The binder, a nanobody, covers a patch of loops and helical stretches on a bacterial protein of the NAD dependent epimerase/dehydratase family.

Target: MVFASSAQAVEGYPLDYQVRPDDAPRPKNLYGASKAFGEGIAAYFAHQEGLSALSVRLANFCALEAGRQISARAMSAFLSHRDAADLLDRCIRVTNVHHAVVHGISDNRYKRLSLEETSRLLGYHPQDDAFRLSGFV

Starting nanobody: QVKLEESGGGLVQAGRSLRLSCAASEHLSSFFLMGWFRQAPGKERESVAVISSFGGRTSYADSVKGRFTISRDNAKKTLYLQMNSLKPEDTAVYYCAALFYDDKPGLSWGQGTQVTVSS

Backbone model:
């Protein structure tokens, strides 16, 4: 099972803090709270019912409007279409994971969500960087 | 609207050093990022050095890595660029830029300061 969670489930952390997959949910709105609830449901089915379950916290996944949205939140949480497609393909194909929370984010120079754990688990190495696309780096 | 005012530019011999300053009208904690950009004659404006607020993480263009150092002084509301071992190709107008924390789009820019490096 692959559950589409959201960075909104952890939006309550400071913007300059890099959230890890095992950080407790801290939503700032009811949408984020509902995604945190869904992560809990995925964990229930994994641990109590034996279902393989991944919860994917998708960051700022938007249409291919070139990364012209220059804001701290938009860039630090950016997720490109090609990086999202690669991540989701890896989530579907993985066979040795019982339960995990993974982060759907591009390789932004200053990134909202950590990638180390997701990369180790899935071999996910995103190609895009919102700060480079916007001319910062 | 934040005001950013650069100073410390001028004419300097190759191999020498120069320090640029950028005075902000607001406390630096208001910014997620601050940075220095430069535009040489006939070229596009390019990123030189960027520093994140509170984390202190920095990023440098390859052409200046090891020679330039970005830093800030919160008490003085000032961003600095220490430029060592200057080269003629460093000649440009240098701009200070800042990005607010919140969802407000866009960079705030200073007016620029000219740096000219003679051989």
């Amino acid at each position: 099972m692959v559950f589409a969670s959201s960075a909104q489930a952890v939006e309550g952390y400071p913007l300059d803090y890099q959230v890890r997959p095992d950080d407790a949910p801290r939503p700032k709105n009811l949408y984020g709270a509902s995604k945190a609830f869904g992560e809990g449901i995925a964990a229930y089915f994994a641990h109590q019912e034996g279902l393989s379950a991944l919860s994917v916290r998708l960051a700022n996944f938007c249409a291919l409007e070139a990364g012209r949205q220059i804001s701290a939140r938009a860039m630090s949480a950016f997720l490109s279409h090609r990086d999202a497609a690669d991540l989701l393909d890896r989530c579907i194909r993985v066979t040795n994971v019982h339960h995990a929370v993974v982060h759907g984010i591009s390789d932004n120079r200053y990134k909202r969500l950590s990638l180390e754990e997701t990369s180790r688990l899935l071999g996910y190495h995103p190609q895009d960087d919102a700060f480079r696309l916007s001319g910062f780096v | 609207q934040v005001k950013l005012e650069e100073s410390g530019g001028g004419l300097v011999q190759a191999g020498r050093s120069l320090r640029l300053s950028c005075a902000a009208s607001e406390h630096l904690s208001s910014f997620f990022l601050m940075g220095w950009f430069r535009q040489a004659p006939g070229k596009e404006r390019e990123s030189v050095a960027v520093i994140s607020s509170f984390g202190g993480r920095t990023s440098y263009a390859d052409s200046v890595k090891g020679r330039f150092t970005i830093s800030r002084d919160n008490a003085k509301k000032t961003l600095y660029l220490q430029m060592n071992s200057l080269k003629p190709e460093d000649t440009a107008v240098y701009y200070c830029a800042a990005l607010f924390y919140d969802d407000k789009p866009g960079l705030s820019w200073g007016q620029g300061t000219q740096v000219t490096v003679s051989s």

All structures are predicted, and every binding outcome is computed from them rather than measured. Numbering runs sequentially along each chain, without an antibody scheme. Mutations are always in the binder, and the starting design is the first running best.

The first candidate is T58L+L107E. The backbone of T58 in CDR2 hydrogen-bonds to target R109, and L107 in CDR3 rests against target F136. According to the structural model, the pair decreases binding, and no reliable pose emerges. A carboxylate probably suits the aromatic ring poorly, though either mutation could be responsible.

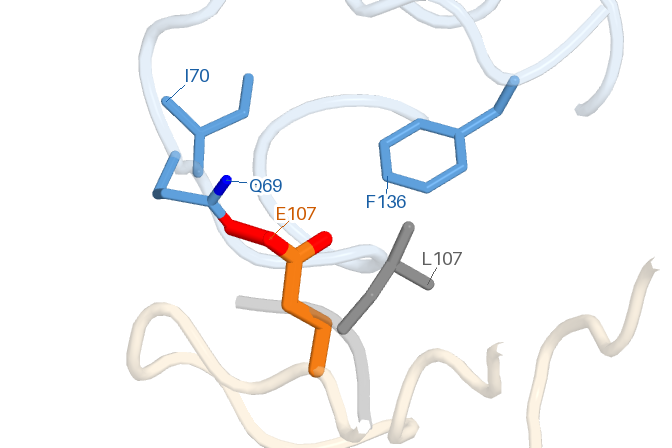
L107E near target Q69, I70 and F136, with the old side chain gray, the new one orange and target residues blue. The close-ups each come from a single predicted structure, whose polar contacts are dashed; the text follows the consensus of the predictions, so the two can differ.

In F32H+G106S, the original CDR1 phenylalanine lies among target L15, A72, Y110 and F131, while G106 in CDR3 shares a backbone hydrogen bond with target I70. For predicted binding, the pair is detrimental. The placement becomes uncertain, perhaps because histidine is too polar for that hydrophobic site.

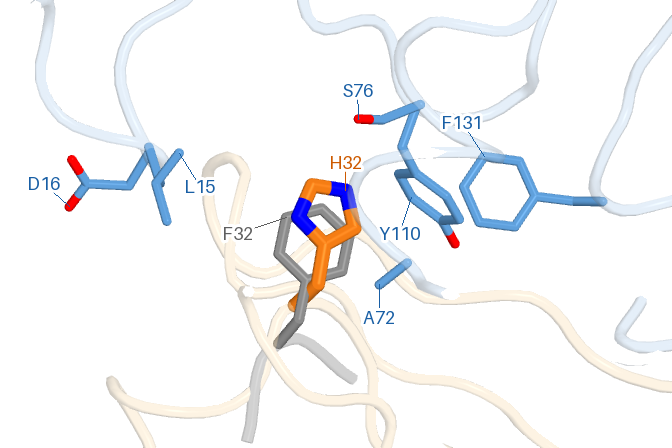
F32H among target L15, D16, A72, S76, Y110 and F131.

L33V shortens a CDR1 side chain touching target Y110, F131 and F136. What it produces is weaker predicted binding, without a dependable pose. Valine may cover these rings less fully.

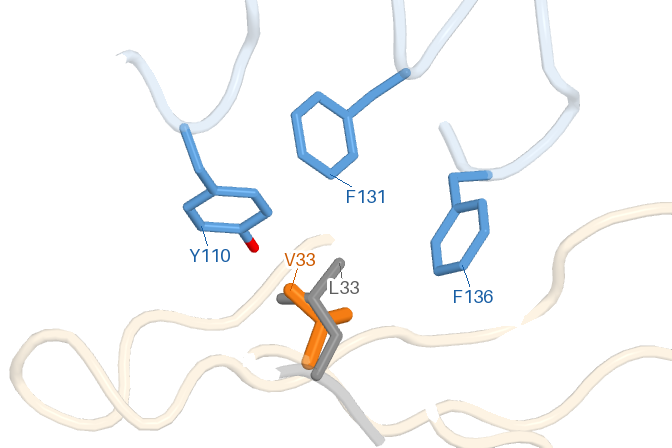
L33V beside target Y110, F131 and F136.

Y101K replaces a CDR3 tyrosine that contacts target L15 and hydrogen-bonds to target D16. With it, the modelled association seems to improve greatly. Lysine forms a salt bridge with target D16, and binder S53 gains a hydrogen bond to the same aspartate. Charge pairing likely outweighs the lost packing. This becomes the running best.

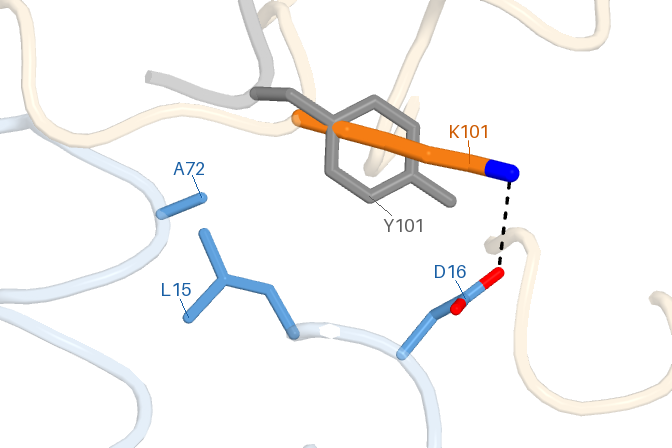
Y101K beside target L15, D16 and A72.

Next is L33V+S59N. L33 now touches target F131 and F136, and S59 in CDR2 hydrogen-bonds to target R109 and the backbone of target V137. The model indicates decreased binding. Valine trades target F131 for Y110, and asparagine loses the backbone bond. Either loss could matter.

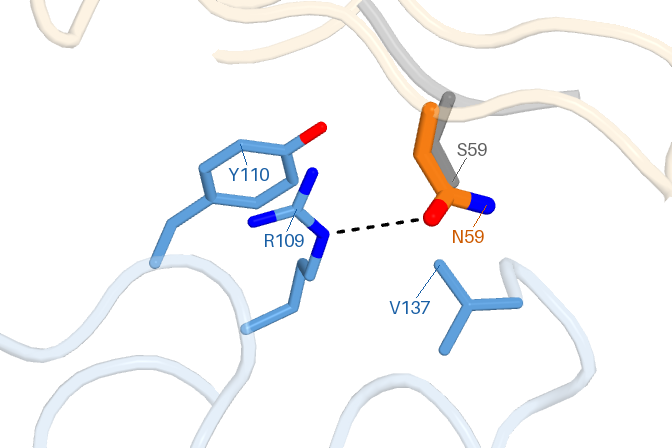
S59N beside target R109, Y110 and V137.

D102G+D103G+G106F alters CDR3, where both aspartates only graze the target near R73 and G106 bonds to the target I70 backbone. The combination is predicted to be strongly detrimental. None of the new residues keeps a steady contact. Moving glycines around may disturb the loop's shape.

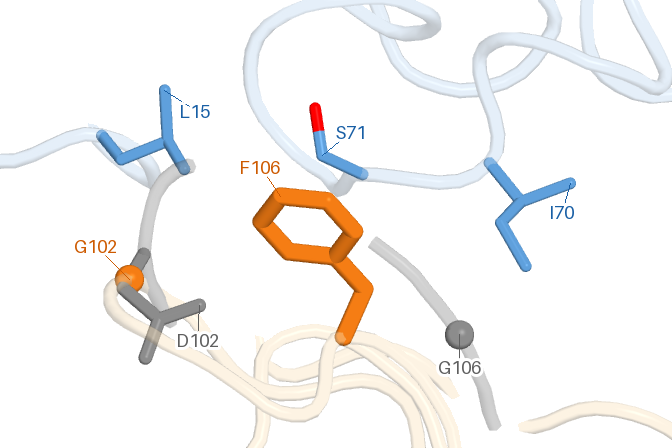
D102G and G106F near target L15, I70 and S71.

S59N alone revisits the serine bonded to target R109 and V137. The result is essentially unaltered predicted binding, and the running best stays. Asparagine still leans on target V137 but loses both hydrogen bonds, which therefore look dispensable. That points toward L33V as the cost in the earlier pair.

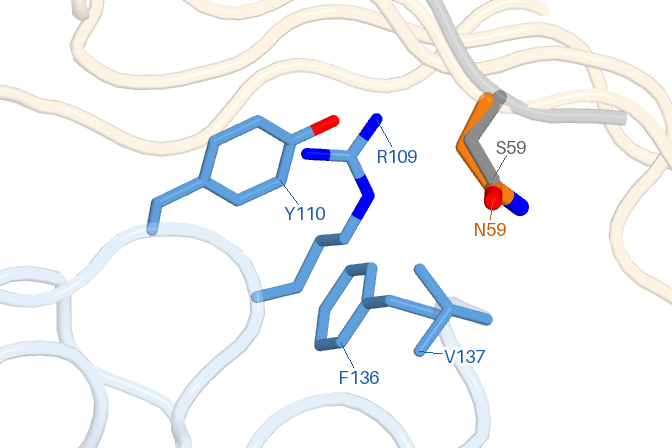
S59N near target R109, Y110, F136 and V137.

F32N+V50W+R57V changes the phenylalanine between target L15 and Y110, plus two CDR2 residues that only brush target Y110 and its surroundings. The computed association seems to deteriorate sharply, and the binder has no credible placement. Losing the ring and crowding position 50 are both plausible causes.

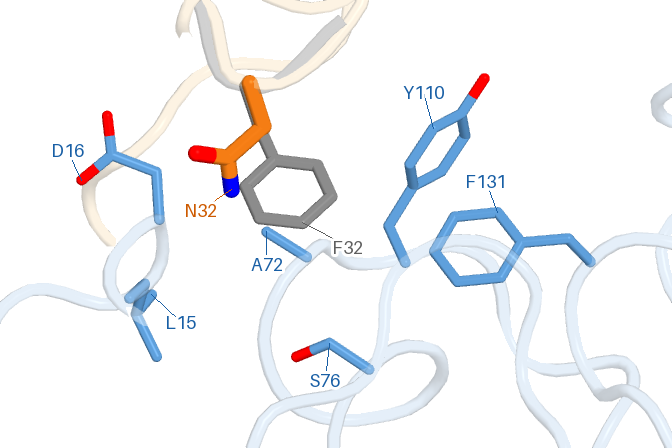
F32N, overlaid on the earlier design's pose, among target L15, D16, A72, S76, Y110 and F131.

K101Y+K104D+P105K replaces the lysine paired with target D16 and two CDR3 residues skimming target I70 and S71. According to the model, binding decreases greatly. The pose shifts, tyrosine settles against target L15, A72 and R73, and positions 104 and 105 make no lasting contact. Loss of the salt bridge is a likely contributor.

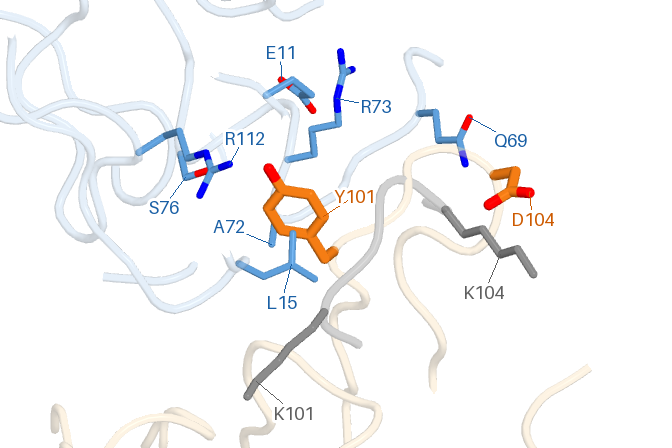
K101Y and K104D with target E11, L15, Q69, A72, R73, S76 and R112.

In L33S+S52T+R57K, the original leucine touches target F131 and F136, S52 in CDR2 sits against target Y110, and R57 grazes target R109 and Y110. For predicted binding, the set is highly detrimental, leaving no trustworthy pose. A small, polar serine is probably a poor partner for aromatic rings, but it is not tested alone.

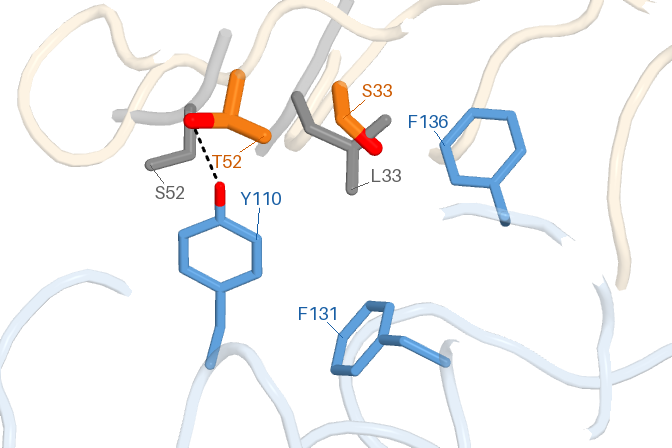
L33S and S52T beside target Y110, F131 and F136.

L107G removes the side chain resting on target F136. This produces much weaker predicted binding. Glycine hardly reaches the ring, and although binder L99 picks up contact with it, the leucine's hydrophobic cover is apparently not replaced.

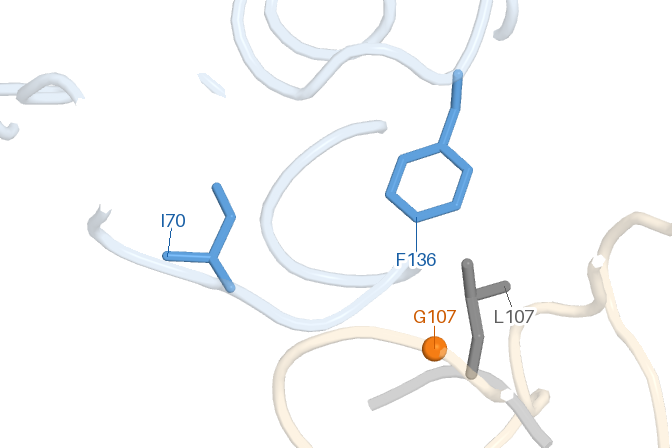
L107G beside target I70 and F136.

F32L swaps out the ring touching target L15, D16, A72, Y110 and F131. With leucine, the modelled association seems to deteriorate severely, and no convincing pose remains. Hydrophobicity alone appears insufficient, so the ring's size and flat shape probably matter.

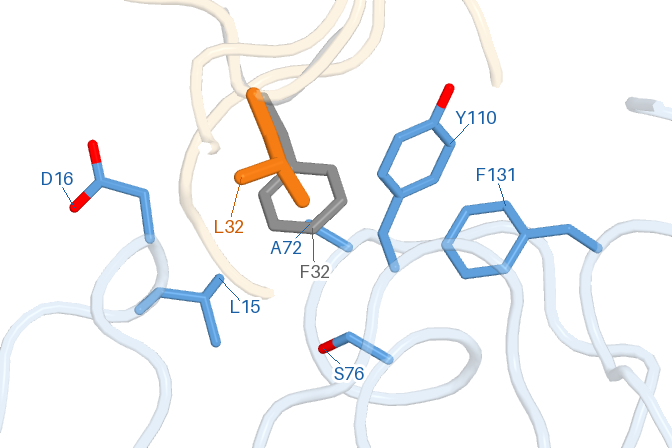
F32L among target L15, D16, A72, S76, Y110 and F131.

F32W+S53H enlarges that ring and replaces the CDR2 serine hydrogen-bonded to target D16. The model shows a large decrease in binding. Tryptophan stays in the site, exchanging target L15 for S76, while histidine has no steady contact. The extra bulk, the lost bond or both may be responsible.

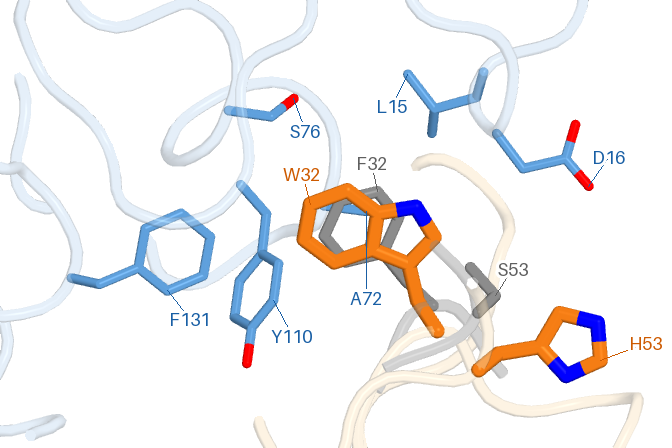
F32W and S53H with target L15, D16, A72, S76, Y110 and F131.

In L33V+F54R, the leucine starts against target F131 and F136, and the CDR2 phenylalanine against target D16 and Y110. For predicted binding, the pair is beneficial and becomes the running best. Arginine forms another salt bridge to target D16 and lies against target Y17, while valine contacts target Y110 and F136. Binder S53 loses its bond to the aspartate. Given valine's earlier showing, arginine is the likelier source of the gain, though it is not isolated.

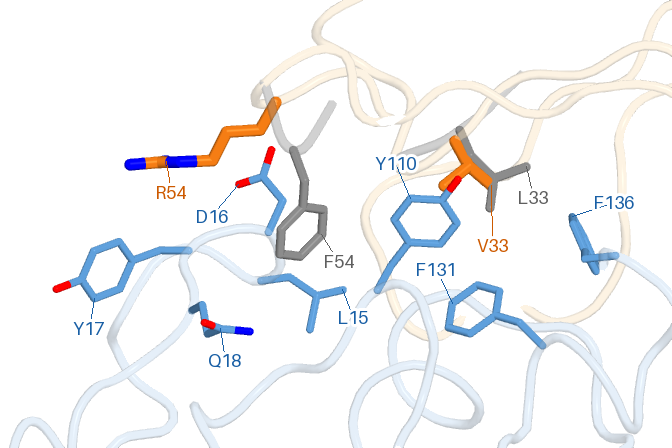
F54R and L33V with target L15, D16, Y17, Q18, Y110, F131 and F136.

R57F+G106D replaces an arginine that now packs and backbone-bonds with target Y110, close to the like-charged target R109, along with the glycine bonded to target I70. What it produces is far weaker predicted binding. Phenylalanine keeps the packing, but both backbone bonds go. Any relief of charge repulsion apparently fails to compensate.

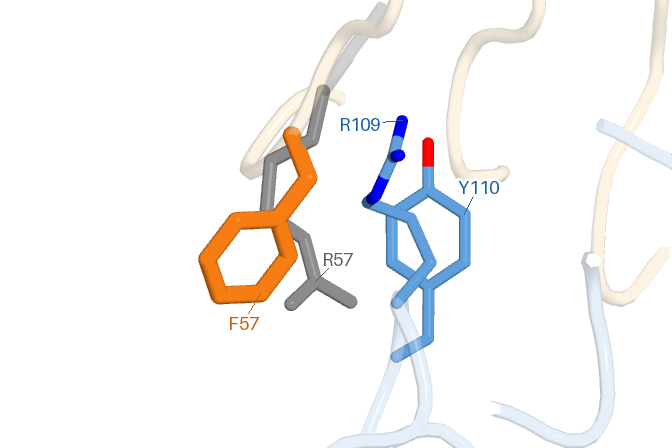
R57F beside target R109 and Y110.

V33F+R57I+G106A changes the valine against target Y110 and F136, the arginine on target Y110 and the glycine bonded to target I70. The computed association seems to deteriorate markedly, with no reliable pose. Phenylalanine may overfill position 33, but the effects cannot be separated.

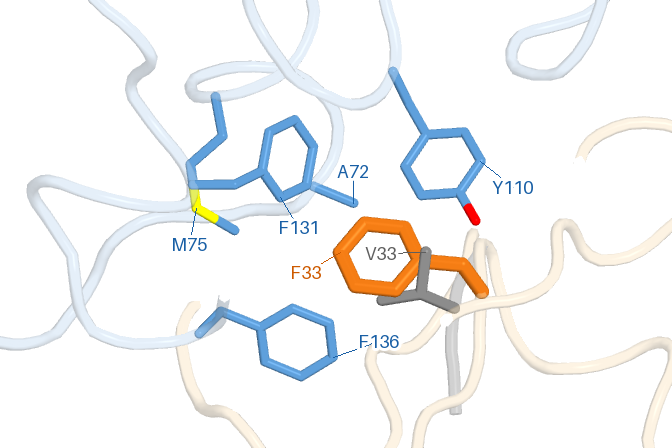
V33F among target A72, M75, Y110, F131 and F136.

Next comes S59N+K104E+P105K. S59 now hydrogen-bonds to target R109 and Y110 and touches target V137, while the CDR3 pair skims target I70 and S71. According to the model, binding increases, making this the running best. Asparagine keeps only the packing on target V137, and the other two make no steady contact. Binder D102 and G106 even lose their backbone bonds to the target, so the contacts do not explain the gain.

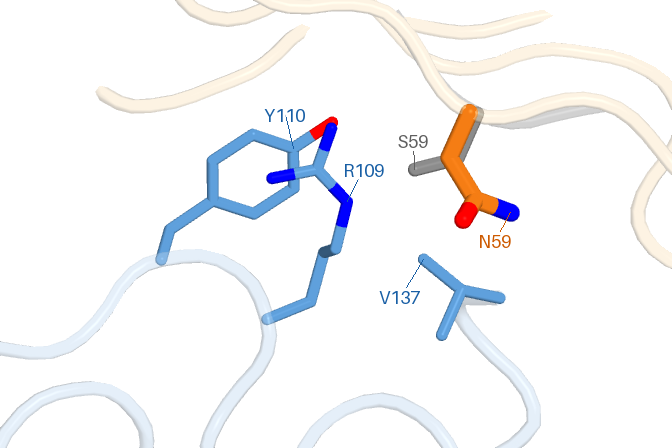
S59N with target R109, Y110 and V137.

K101F+G106Q replaces the lysine salt-bridged to target D16 and a glycine now without steady target contact. For predicted binding, the pair is strongly detrimental. Phenylalanine lies against target L15 and D16 but cannot pair with the charge, and glutamine finds no partner. The missing salt bridge is the likely cost, though losing glycine may contribute.

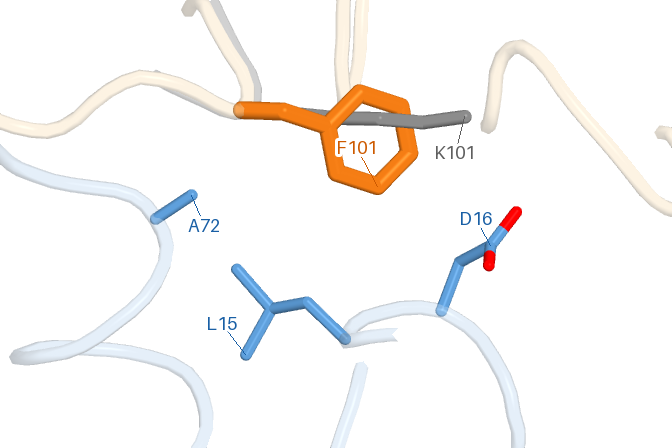
K101F beside target L15, D16 and A72.

The best design overall carries L33V+F54R+S59N+Y101K+K104E+P105K. Its interface is confidently modelled, and its predicted binding is far better than that of the start.

Final nanobody: QVKLEESGGGLVQAGRSLRLSCAASEHLSSFFVMGWFRQAPGKERESVAVISSRGGRTNYADSVKGRFTISRDNAKKTLYLQMNSLKPEDTAVYYCAALFKDDEKGLSWGQGTQVTVSS

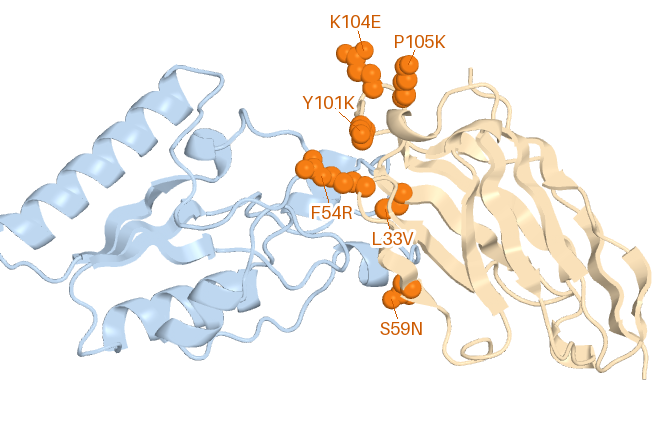
The final complex, with the target pale blue, the binder pale orange and side chains that differ from the start as orange spheres.

The predictions favor positive charge around target D16, supplied by lysine at binder position 101 and, on less direct evidence, arginine at 54. They also favor hydrophobic cover: phenylalanine at binder 32 among target L15, A72, Y110 and F131, leucine at 107 on target F136, and an aliphatic residue at 33, where valine appears in an improved design only alongside R54. Binder F37, V50, S52, R57 and L99 complete the packing, and position 59 accepts serine or asparagine.

The predictions argue against replacing binder F32, shrinking L107 to glycine or putting an uncharged ring at 101. Every candidate that replaces binder R57 or G106 also fares worse, though always with other mutations present, so keeping both is a sensible precaution.